The target is UPF0145 protein BRADO6695 from Bradyrhizobium sp.

Target sequence: MEPSMIVVTTENVTGYRTVRMLGQCFGVVVRSRGIGGNFIASLRSIVGGEIHEYTQMLEEARRHALDRLVHNATSMGANAIVMMRFDSAEIGQTMSEIVAYGTAAVIEPAR

Starting antibody Fv, numbered sequentially along each chain: VH: QITLKESGPTLVKPTQTLTLTCTFSGFLSNALLFEISWIRQPPGKALEWLALIRDGGSNRNNPSLKSRLTVTKDTSKNQVVLTMTNMDPVDTATYYCARTYLFYAFDYWGQGTLVTVSS VL: DIQMTQSPSSLSTSVGDRVTITCRASQGIDDELAWYQQKPGKAPKLLIYEASTLQSGVASRFSGSGSGTDFTFTISSLQPEDVATYFCQQSDSRPFTFGQGTKLEIK

Here is the predicted structure of the unmutated complex.
């Protein structure tokens, strides 16, 4: 019984072989720029260095996008996602997009 | 098969430091979805989330207990360790480690270990 | 912290009855809510996540619904093995918080 999705940024999972490629899949999160955009960064820009509140918001947005990606791949019958990547963009003046994407696959132990 | 098991003392005295170890198996500690939480349940009361640790060792603590909690991971032993300082009788509870999966749901739990804090 | 208020605190019904338990969040949590079953002396078991998604291997008589602040957990036809405490958990923001639970018994 396979209890969870295996997600990697590589083409293959060590110790597993790919039985079937199911195709590309996506997880998308859209956030208001008032929290994840330039607002917090501009309030802290004169100090320099890392802005921890912004870092934490981006980490949570990426996690949420990853969760949606995994949920969608599970619906395709996958037990793995390979070549997983994140991408981000601004949508107009008010929103930011975080996308997680990869190739949904069925894998099994190589032996 | 995914398993988690808590180990450590079952009795501590007030002001002592509690150290609990979660030993896990059946899932990849270096995958992007690796995350383990510590959760406790005082007798007859609601569960309380304490802390989590992710792949790469990043962790988050419940703010109400932040200064008392340390969570570390030893990937060579498949272990996550909770340290909680200055124990008090109100900290008497069953302590669980659980895998945190999609959408911060806890899909696999250890059996729990009752820790009693008393003189 | 987000407070999770469950009702009722206990419930006694008959085998075959429909059971409804509600959970209210002190602020909006979208669909970031899970439901658990806990039997005495045992660890919790995840039944439902994201308000309405049934966990793998969980019986179809269990269901969940709701969004925002008001959520409902339903057992369509109570079975003897469903005697347990049930509770919700929000996952919208840290610290993750749990309801106090609903103790379910059979008459």
């Amino acid at each position: 019984m396979e209890p969870s999705m295996i997600v990697v940024t590589t083409e293959n999972v060590t110790g597993y072989r790919t039985v079937r490629m199911l195709g590309q899949c996506f997880g998308v999160v859209v956030r208001s720029r008032g929290i994840g955009g330039n607002f917090i960064a501009s309030l802290r820009s004169i100090v320099g260095g890392e802005i921890h509140e912004y870092t934490q918001m981006l980490e949570e947005a990426r996690r949420h996008a990853l969760d949606r990606l995994v949920h969608n791949a599970t619906s395709m019958g996958a037990n793995a996602i390979v070549m997983m990547r994140f991408d981000s963009a601004e949508i107009g003046q008010t929103m930011s997009e975080i996308v997680a994407y990869g190739t949904a696959a069925v894998i099994e132990p190589a032996r | 098969q995914i398993t988690l098991k808590e180990s450590g003392p079952t009795l501590v005295k007030p002001t002592q430091t509690l150290t609990l170890t979660c030993t896990f198996s059946g899932f990849l500690s270096n995958a992007l979805l690796f995350e383990i939480s510590w959760i406790r349940q005082p007798p007859g009361k609601a569960l309380e989330w304490l802390a989590l640790i992710r792949d790469g060792g990043s962790n988050r603590n419940n703010p109400s207990l932040k200064s008392r909690l340390t969570v570390t991971k030893d990937t060579s032993k498949n272990q996550v360790v909770l340290t909680m300082t200055n124990m008090d009788p109100v900290d008497t509870a069953t302590y669980y480690c659980a895998r945190t999966y999609l959408f911060y749901a806890f899909d696999y739990w250890g059996q729990g270990t009752l820790v009693t804090v008393s003189s | 912290d987000i407070q999770m208020t469950q009702s009722p605190s206990s419930l006694s019904t008959s085998v075959g009855d429909r059971v409804t338990i509600t959970c209210r969040a002190s602020q909006g949590i979208d669909d970031e809510l899970a439901w658990y079953q806990q039997k005495p002396g045992k660890a919790p078991k995840l039944l439902i996540y994201e308000a309405s998604t049934l966990q793998s291997g969980v019986a179809s008589r269990f269901s969940g619904s709701g969004s925002g602040t008001d959520f409902t957990f339903t057992i369509s036809s109570l079975q003897p093995e469903d005697v347990a405490t049930y509770f919700c958990q929000q996952s919208d923001s840290r610290p993750f918080t749990f309801g106090q639970g609903t103790k379910l018994e059979i008459k």

All structures and binding effects described here are computed predictions, not laboratory measurements.

## Round 1: VH F103Y

VH Phe103 in CDR-H3 rests against target Asp67, Arg68 and His71, and its backbone hydrogen-bonds to Asp67. What happens when it becomes tyrosine?

Result: Predicted binding is weaker than for the starting design, which is kept. The variant has no reliable pose, but one possibility is that the ring's surroundings cannot accommodate an added hydroxyl.

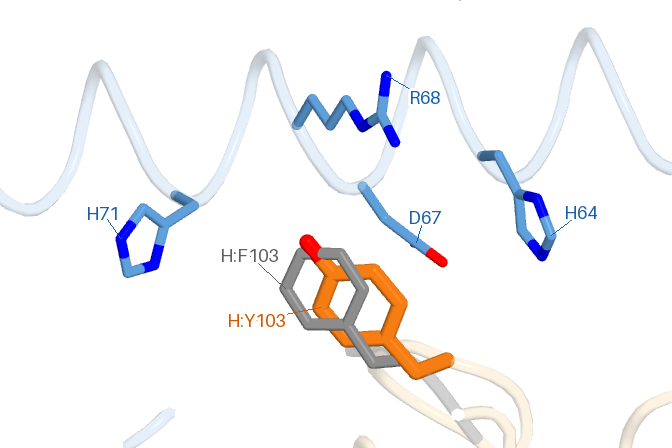
VH F103Y beside target His64, Asp67, Arg68 and His71, with the old side chain gray, the new one orange and target residues blue. Only one of the repeated predictions is pictured each time, with dashes for its possible hydrogen bonds; the discussion ignores those that don't recur across predictions.

## Round 2: VH Y104V

VH Tyr104 in CDR-H3 hydrogen-bonds to target Glu60 and lies against Arg63. How does valine compare?

Result: The mutation is predicted to weaken binding, so the starting design stays. No dependable complex emerges. Valine has no hydroxyl to offer Glu60 and is probably too short to cover Arg63.

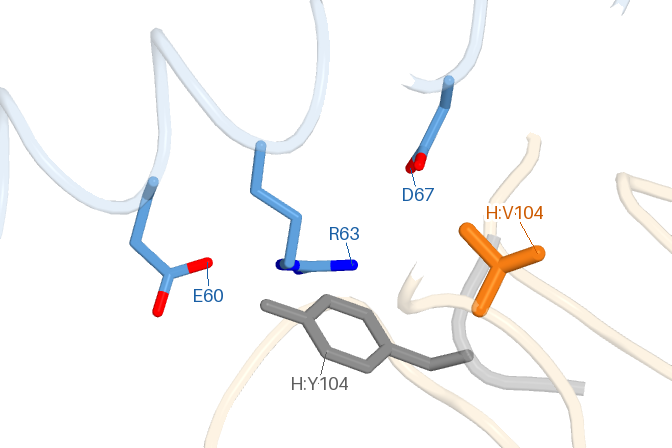
VH Y104V with target Glu60, Arg63 and Asp67.

## Round 3: VH G57F

VH Gly57 in CDR-H2 makes no consistent contact with the target. What does phenylalanine do here?

Result: Predicted binding is stronger, making this the best design so far. The ring settles against target Glu59, Arg62, Arg63 and Leu66, and the backbone of VH Ser58 gains a hydrogen bond to Glu59. The benefit likely comes from burying a helical patch formed by the leucine and the carbon stems of the charged residues.

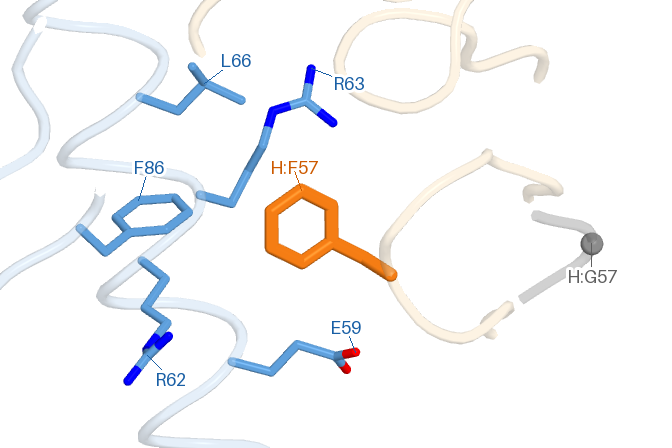
VH G57F with target Glu59, Arg62, Arg63, Leu66 and Phe86, the previous binder overlaid on the new pose.

## Round 4: VH R54D

VH Arg54 in CDR-H2 forms salt bridges with target Glu59 and Glu60, while sitting near the like-charged Arg63. What if aspartate reverses its charge?

Result: Predicted binding is far weaker, and Arg54 stays. The binder cannot be placed with confidence. Aspartate presumably turns attraction to the two glutamates into repulsion, outweighing any pull toward Arg63.

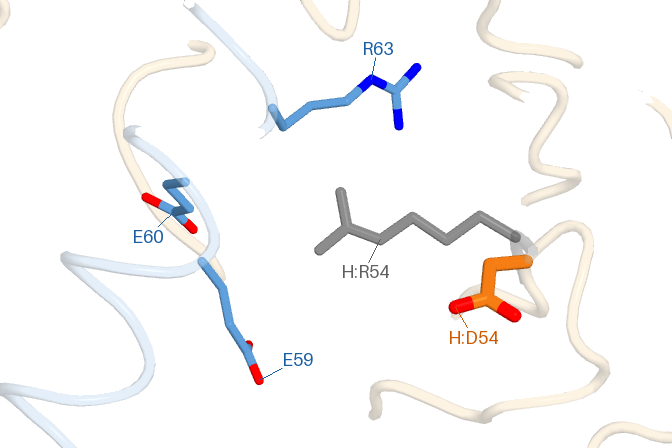
VH R54D with target Glu59, Glu60 and Arg63.

## Round 5: VH S58N

VH Ser58 in CDR-H2 hydrogen-bonds to target Glu59 through both backbone and side chain. How does asparagine fare?

Result: This change is predicted to weaken binding and is dropped. There is no trustworthy pose to inspect. Asparagine can also donate hydrogen bonds, but its extra length may spoil the paired geometry.

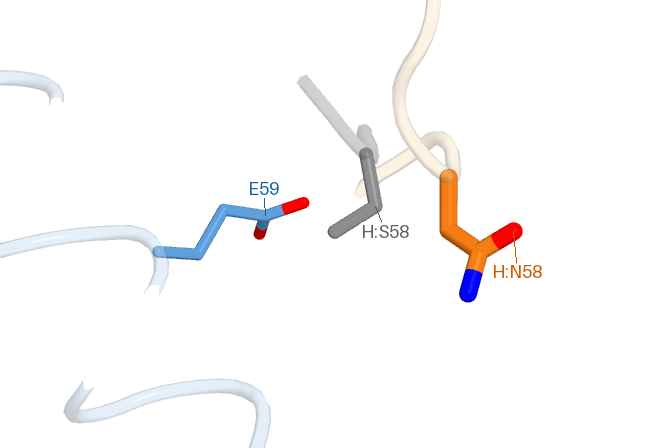
VH S58N with target Glu59.

## Round 6: VH R54Q

VH Arg54 pairs with target Glu59 and Glu60, close to Arg63. What follows from neutral glutamine?

Result: Predicted binding is probably weaker, so arginine remains. Gln54 hydrogen-bonds to target Arg63 and the pose shifts. VH Ile2 and Arg99 reach target Pro3, while VH Phe57 loses target Glu59 and Arg62, and VH Leu33 loses target Val7. A neutral hydrogen bond seems not to make up for two salt bridges.

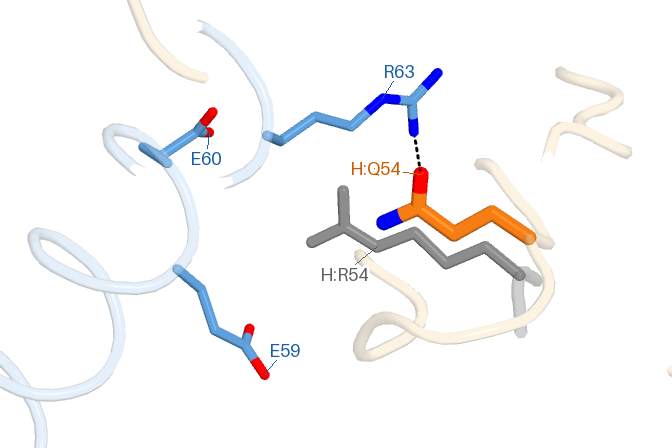
VH R54Q with target Glu59, Glu60 and Arg63.

## Round 7: VH Y101S

VH Tyr101 in CDR-H3 touches target Ser4 and hydrogen-bonds to the backbone of Met5, while its own backbone bonds to target Arg63. What is the effect of serine?

Result: The mutation is predicted to weaken binding greatly and is not kept. No reliable pose is found. Serine probably cannot reach the target's N-terminal loop, though that alone need not explain the loss.

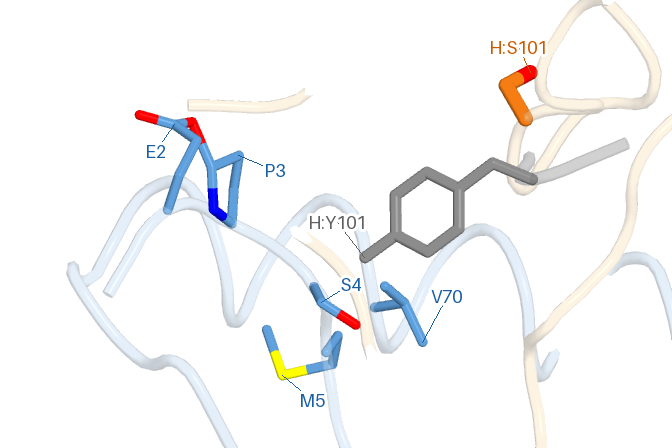
VH Y101S with target Glu2, Pro3, Ser4, Met5 and Val70.

## Round 8: VH F57H

VH Phe57 covers target Glu59, Arg62, Arg63 and Leu66. How does a histidine ring compare?

Result: Predicted binding is much weaker, with no well-defined complex, and Phe57 stays. Histidine is smaller and more polar, which suggests that this patch needs a hydrophobic surface and that aromaticity alone is not enough.

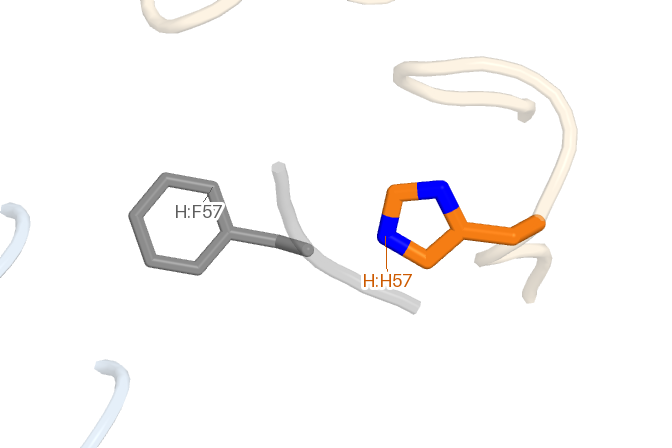
VH F57H, with the previous binder overlaid on the new pose.

## Round 9: VL R94F

VL Arg94 in CDR-L3 lies against target Glu60 and forms a salt bridge with it. What happens with phenylalanine?

Result: The swap is predicted to strengthen binding and joins VH G57F in the best design so far. Phe94 keeps the contact with Glu60 without the salt bridge, and VH Leu28 picks up target Ser4. Since Glu60 already has polar partners in VH, a nonpolar cover may serve better than another charge.

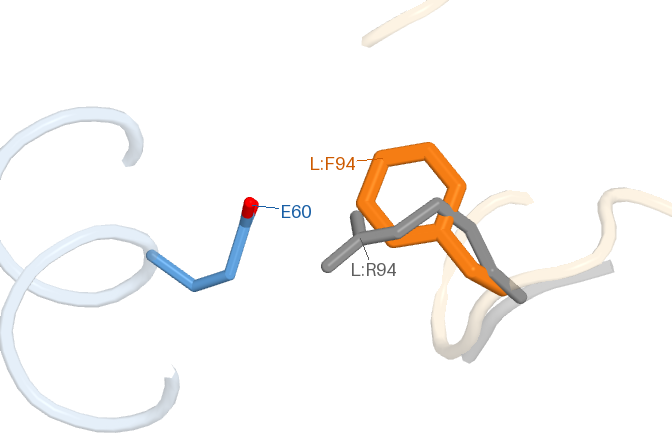
VL R94F with target Glu60.

## Round 10: VH F57D

The ring of VH Phe57 spans target Glu59, Arg62, Arg63 and Leu66. What does aspartate do among these residues?

Result: Predicted binding weakens, and phenylalanine is retained. Asp57 forms a salt bridge with Arg62 but sits against the like-charged Glu59 and no longer covers Arg63 or Leu66. The binder shifts, bringing VH Asp107 and Tyr108 to target Met1. One ion pair apparently cannot repay the repulsion and lost packing.

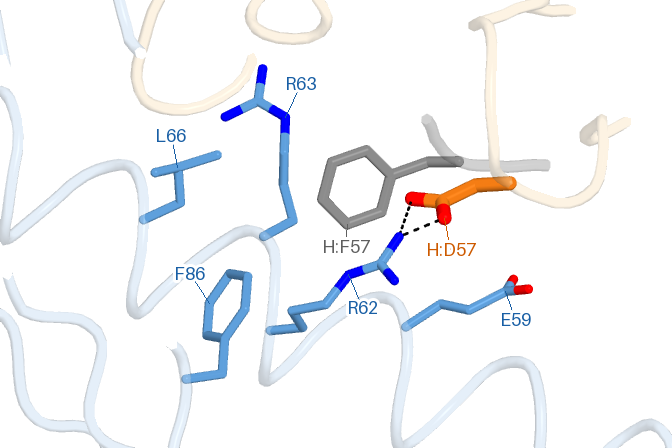
VH F57D with target Glu59, Arg62, Arg63, Leu66 and Phe86.

## Round 11: VH S58K

VH Ser58 holds target Glu59 through backbone and side-chain hydrogen bonds. What if lysine faces that glutamate instead?

Result: Lysine is predicted to weaken binding sharply, so serine stays. Lys58 leans on Glu59 without a salt bridge or either hydrogen bond. VH Phe57 also loses Glu59, and VH Tyr101 loses its backbone bond to target Arg63. As with asparagine, the likely problem is a longer side chain disturbing a close fit.

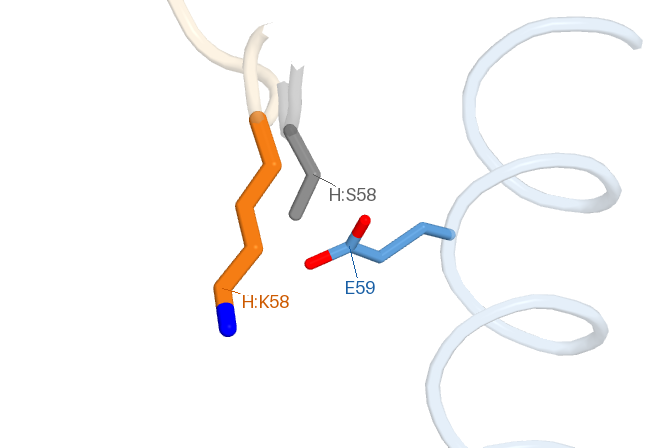
VH S58K with target Glu59.

## Round 12: VH Y101G

VH Tyr101 meets target Ser4 and Met5 with its side chain and Arg63 with its backbone. How does glycine fare?

Result: Predicted binding is stronger, and the mutation is carried forward with VH G57F and VL R94F. Gly101 keeps the backbone bond to Arg63. VH Leu32 gains contact with target Leu66, and VH Phe103 with target His64 and Arg68. Given serine's poor showing, small size is an incomplete explanation; glycine's backbone freedom may let the loop settle against the helix.

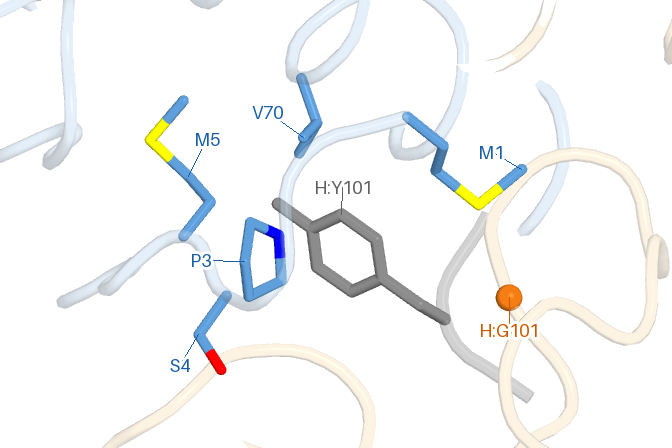
VH Y101G with target Met1, Pro3, Ser4, Met5 and Val70.

## Round 13: VH D107K

VH Asp107 in CDR-H3 only grazes target Met1. What comes of switching it to lysine?

Result: The switch is predicted to weaken binding and is set aside. Lys107 merely brushes target Met1 and Glu2. Elsewhere, VH Leu32 trades target Val7 and Leu66 for Ser4, and VH Ala31 replaces VH Leu28 against target Ile6. The local contacts do not explain the outcome, though the rearranged CDR-H1 packing may contribute.

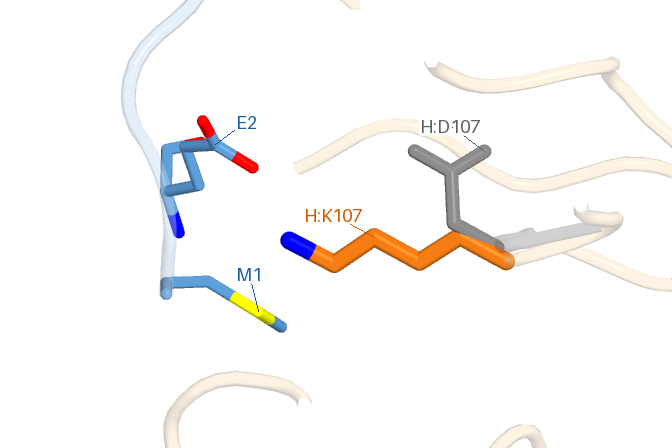
VH D107K with target Met1 and Glu2.

## Round 14: VL F94K

VL Phe94 rests on target Glu60. How does lysine compare there?

Result: Predicted binding is weaker, so Phe94 remains. Lys94 forms a salt bridge with Glu60, and VH Tyr108 gains target Met1 and Glu2, but VH contacts with target Ile6, Val7 and Arg62 are lost. Both arginine and lysine rank below phenylalanine here, perhaps because the salt bridge does not repay the cost of stripping water from the charge.

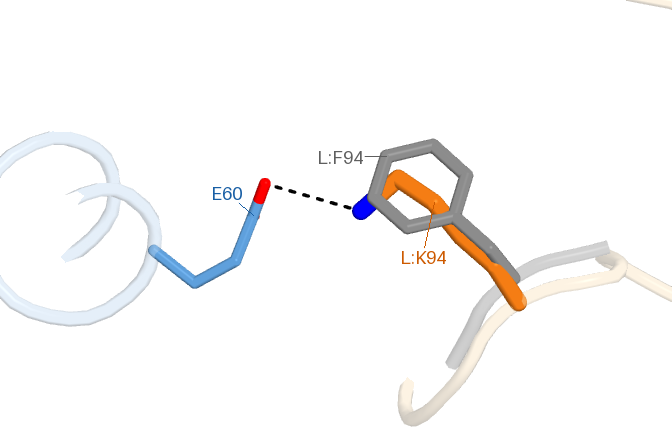
VL F94K with target Glu60.

## Round 15: VL Y49D

VL Tyr49, a framework residue, lies against target Met1. What happens when it becomes aspartate?

Result: Predicted binding is about the same, and the best design so far keeps tyrosine. Asp49 has no lasting target contact. CDR-H1 gains target Val8, Thr14 and Tyr16 while giving up contacts with Ile6 and Leu66. The Met1 contact may matter little, or these changes may offset one another.

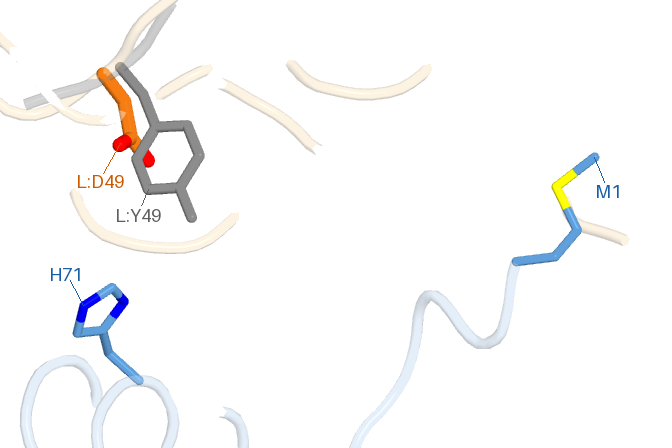
VL Y49D with target Met1 and His71.

## Round 16: VH G101H

VH Gly101 engages the target only through a backbone hydrogen bond to Arg63. What does histidine do in its place?

Result: Histidine is predicted to weaken binding, and glycine stays. His101 keeps the backbone bond and touches target Glu2. CDR-H1 reaches target Tyr16 but loses hydrophobic contacts with Ile6, Val7 and Leu66. This fits the idea that a side chain here hinders the seating of nearby loops.

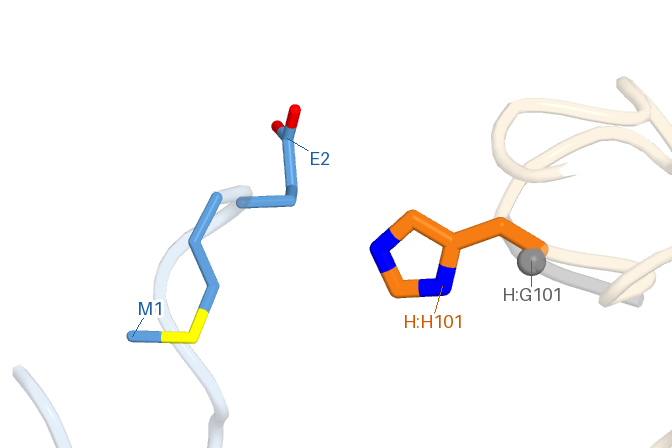
VH G101H with target Met1 and Glu2.

## Round 17: VL E32D

VL Glu32 in CDR-L1 hydrogen-bonds to target His64. What is the effect of aspartate, one carbon shorter?

Result: Predicted binding is essentially unchanged, and Glu32 is kept. Asp32 only skims His64, while VH Leu32 moves from target Val7 and Leu66 to Ser4 and Met5. The lost hydrogen bond appears to contribute little.

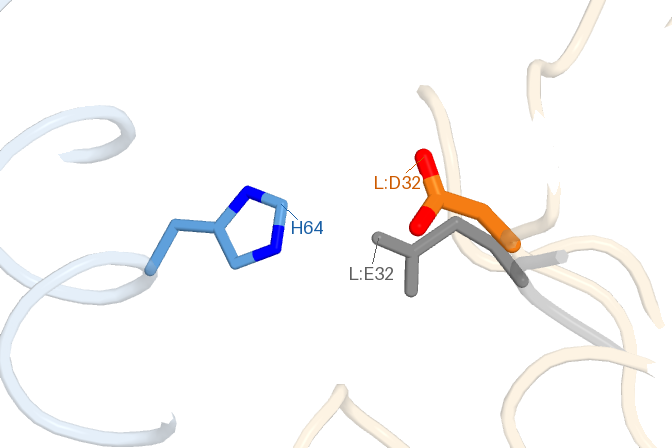
VL E32D with target His64.

## Round 18: VH F57L

VH Phe57 sits across target Glu59, Arg62, Arg63 and Leu66. How does leucine fare on this patch?

Result: Predicted binding is probably weaker, so Phe57 stays. Leu57 reaches only Glu59 and Arg63, and VH Arg60 loses its salt bridge to Glu59, although VL Asp30 and Tyr49 gain hydrogen bonds to target Gly36 and His71, respectively. Leucine is hydrophobic but seems to lack the breadth to cover the whole patch.

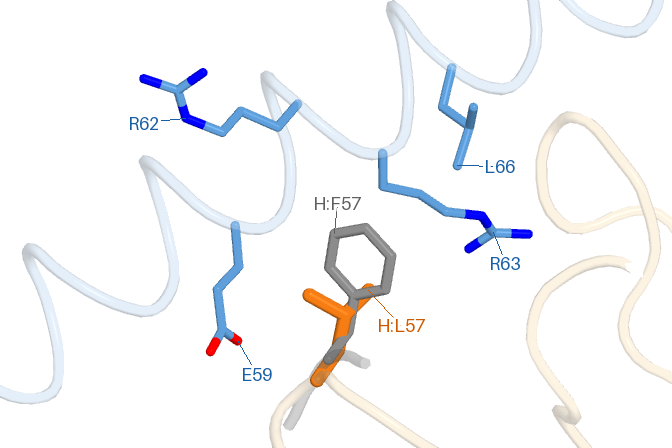
VH F57L with target Glu59, Arg62, Arg63 and Leu66.

## The final design

The best design overall carries VH G57F, VH Y101G and VL R94F. Its predicted binding is far stronger than that of the starting design, and its interface is modelled with moderate confidence.

Final sequence: VH: QITLKESGPTLVKPTQTLTLTCTFSGFLSNALLFEISWIRQPPGKALEWLALIRDGFSNRNNPSLKSRLTVTKDTSKNQVVLTMTNMDPVDTATYYCARTGLFYAFDYWGQGTLVTVSS VL: DIQMTQSPSSLSTSVGDRVTITCRASQGIDDELAWYQQKPGKAPKLLIYEASTLQSGVASRFSGSGSGTDFTFTISSLQPEDVATYFCQQSDSFPFTFGQGTKLEIK

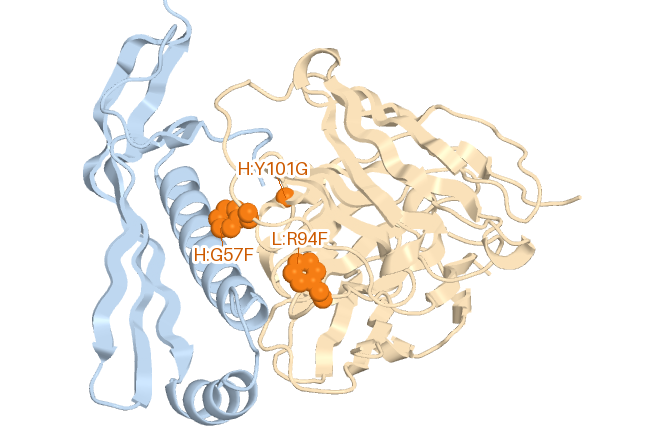
The final complex, with the target pale blue, the binder pale orange and side chains that differ from the start as orange spheres.

## What does this target want from a binder?

The predictions favor a binder whose CDR-H2 and CDR-H3 fit closely along the target's helical surface from Gln56 to His71, with CDR-H1 leucines against target Ile6, Val7 and Leu66. Aromatic side chains carry much of that fit: phenylalanine at VH 57, VH 103 and VL 94, and tyrosine at VH 104. Target Glu59 and Glu60 are best served by a positive arginine at VH 54 and a small, hydrogen-bonding serine at VH 58. At VH 101, glycine is preferred. VH Glu35 and Arg60 add salt bridges, though no round tests them.

The predictions disfavor polar or charged residues at VH 57, an acid at VH 54, longer side chains at VH 58, serine or histidine at VH 101, an added hydroxyl at VH 103 and lysine at VH 107. VL 32 and VL 49 each tolerate aspartate. Although this surface is highly charged, a salt bridge is not automatically a gain: at both VH 57 and VL 94, a nonpolar ring gives stronger predicted binding than a residue that forms one.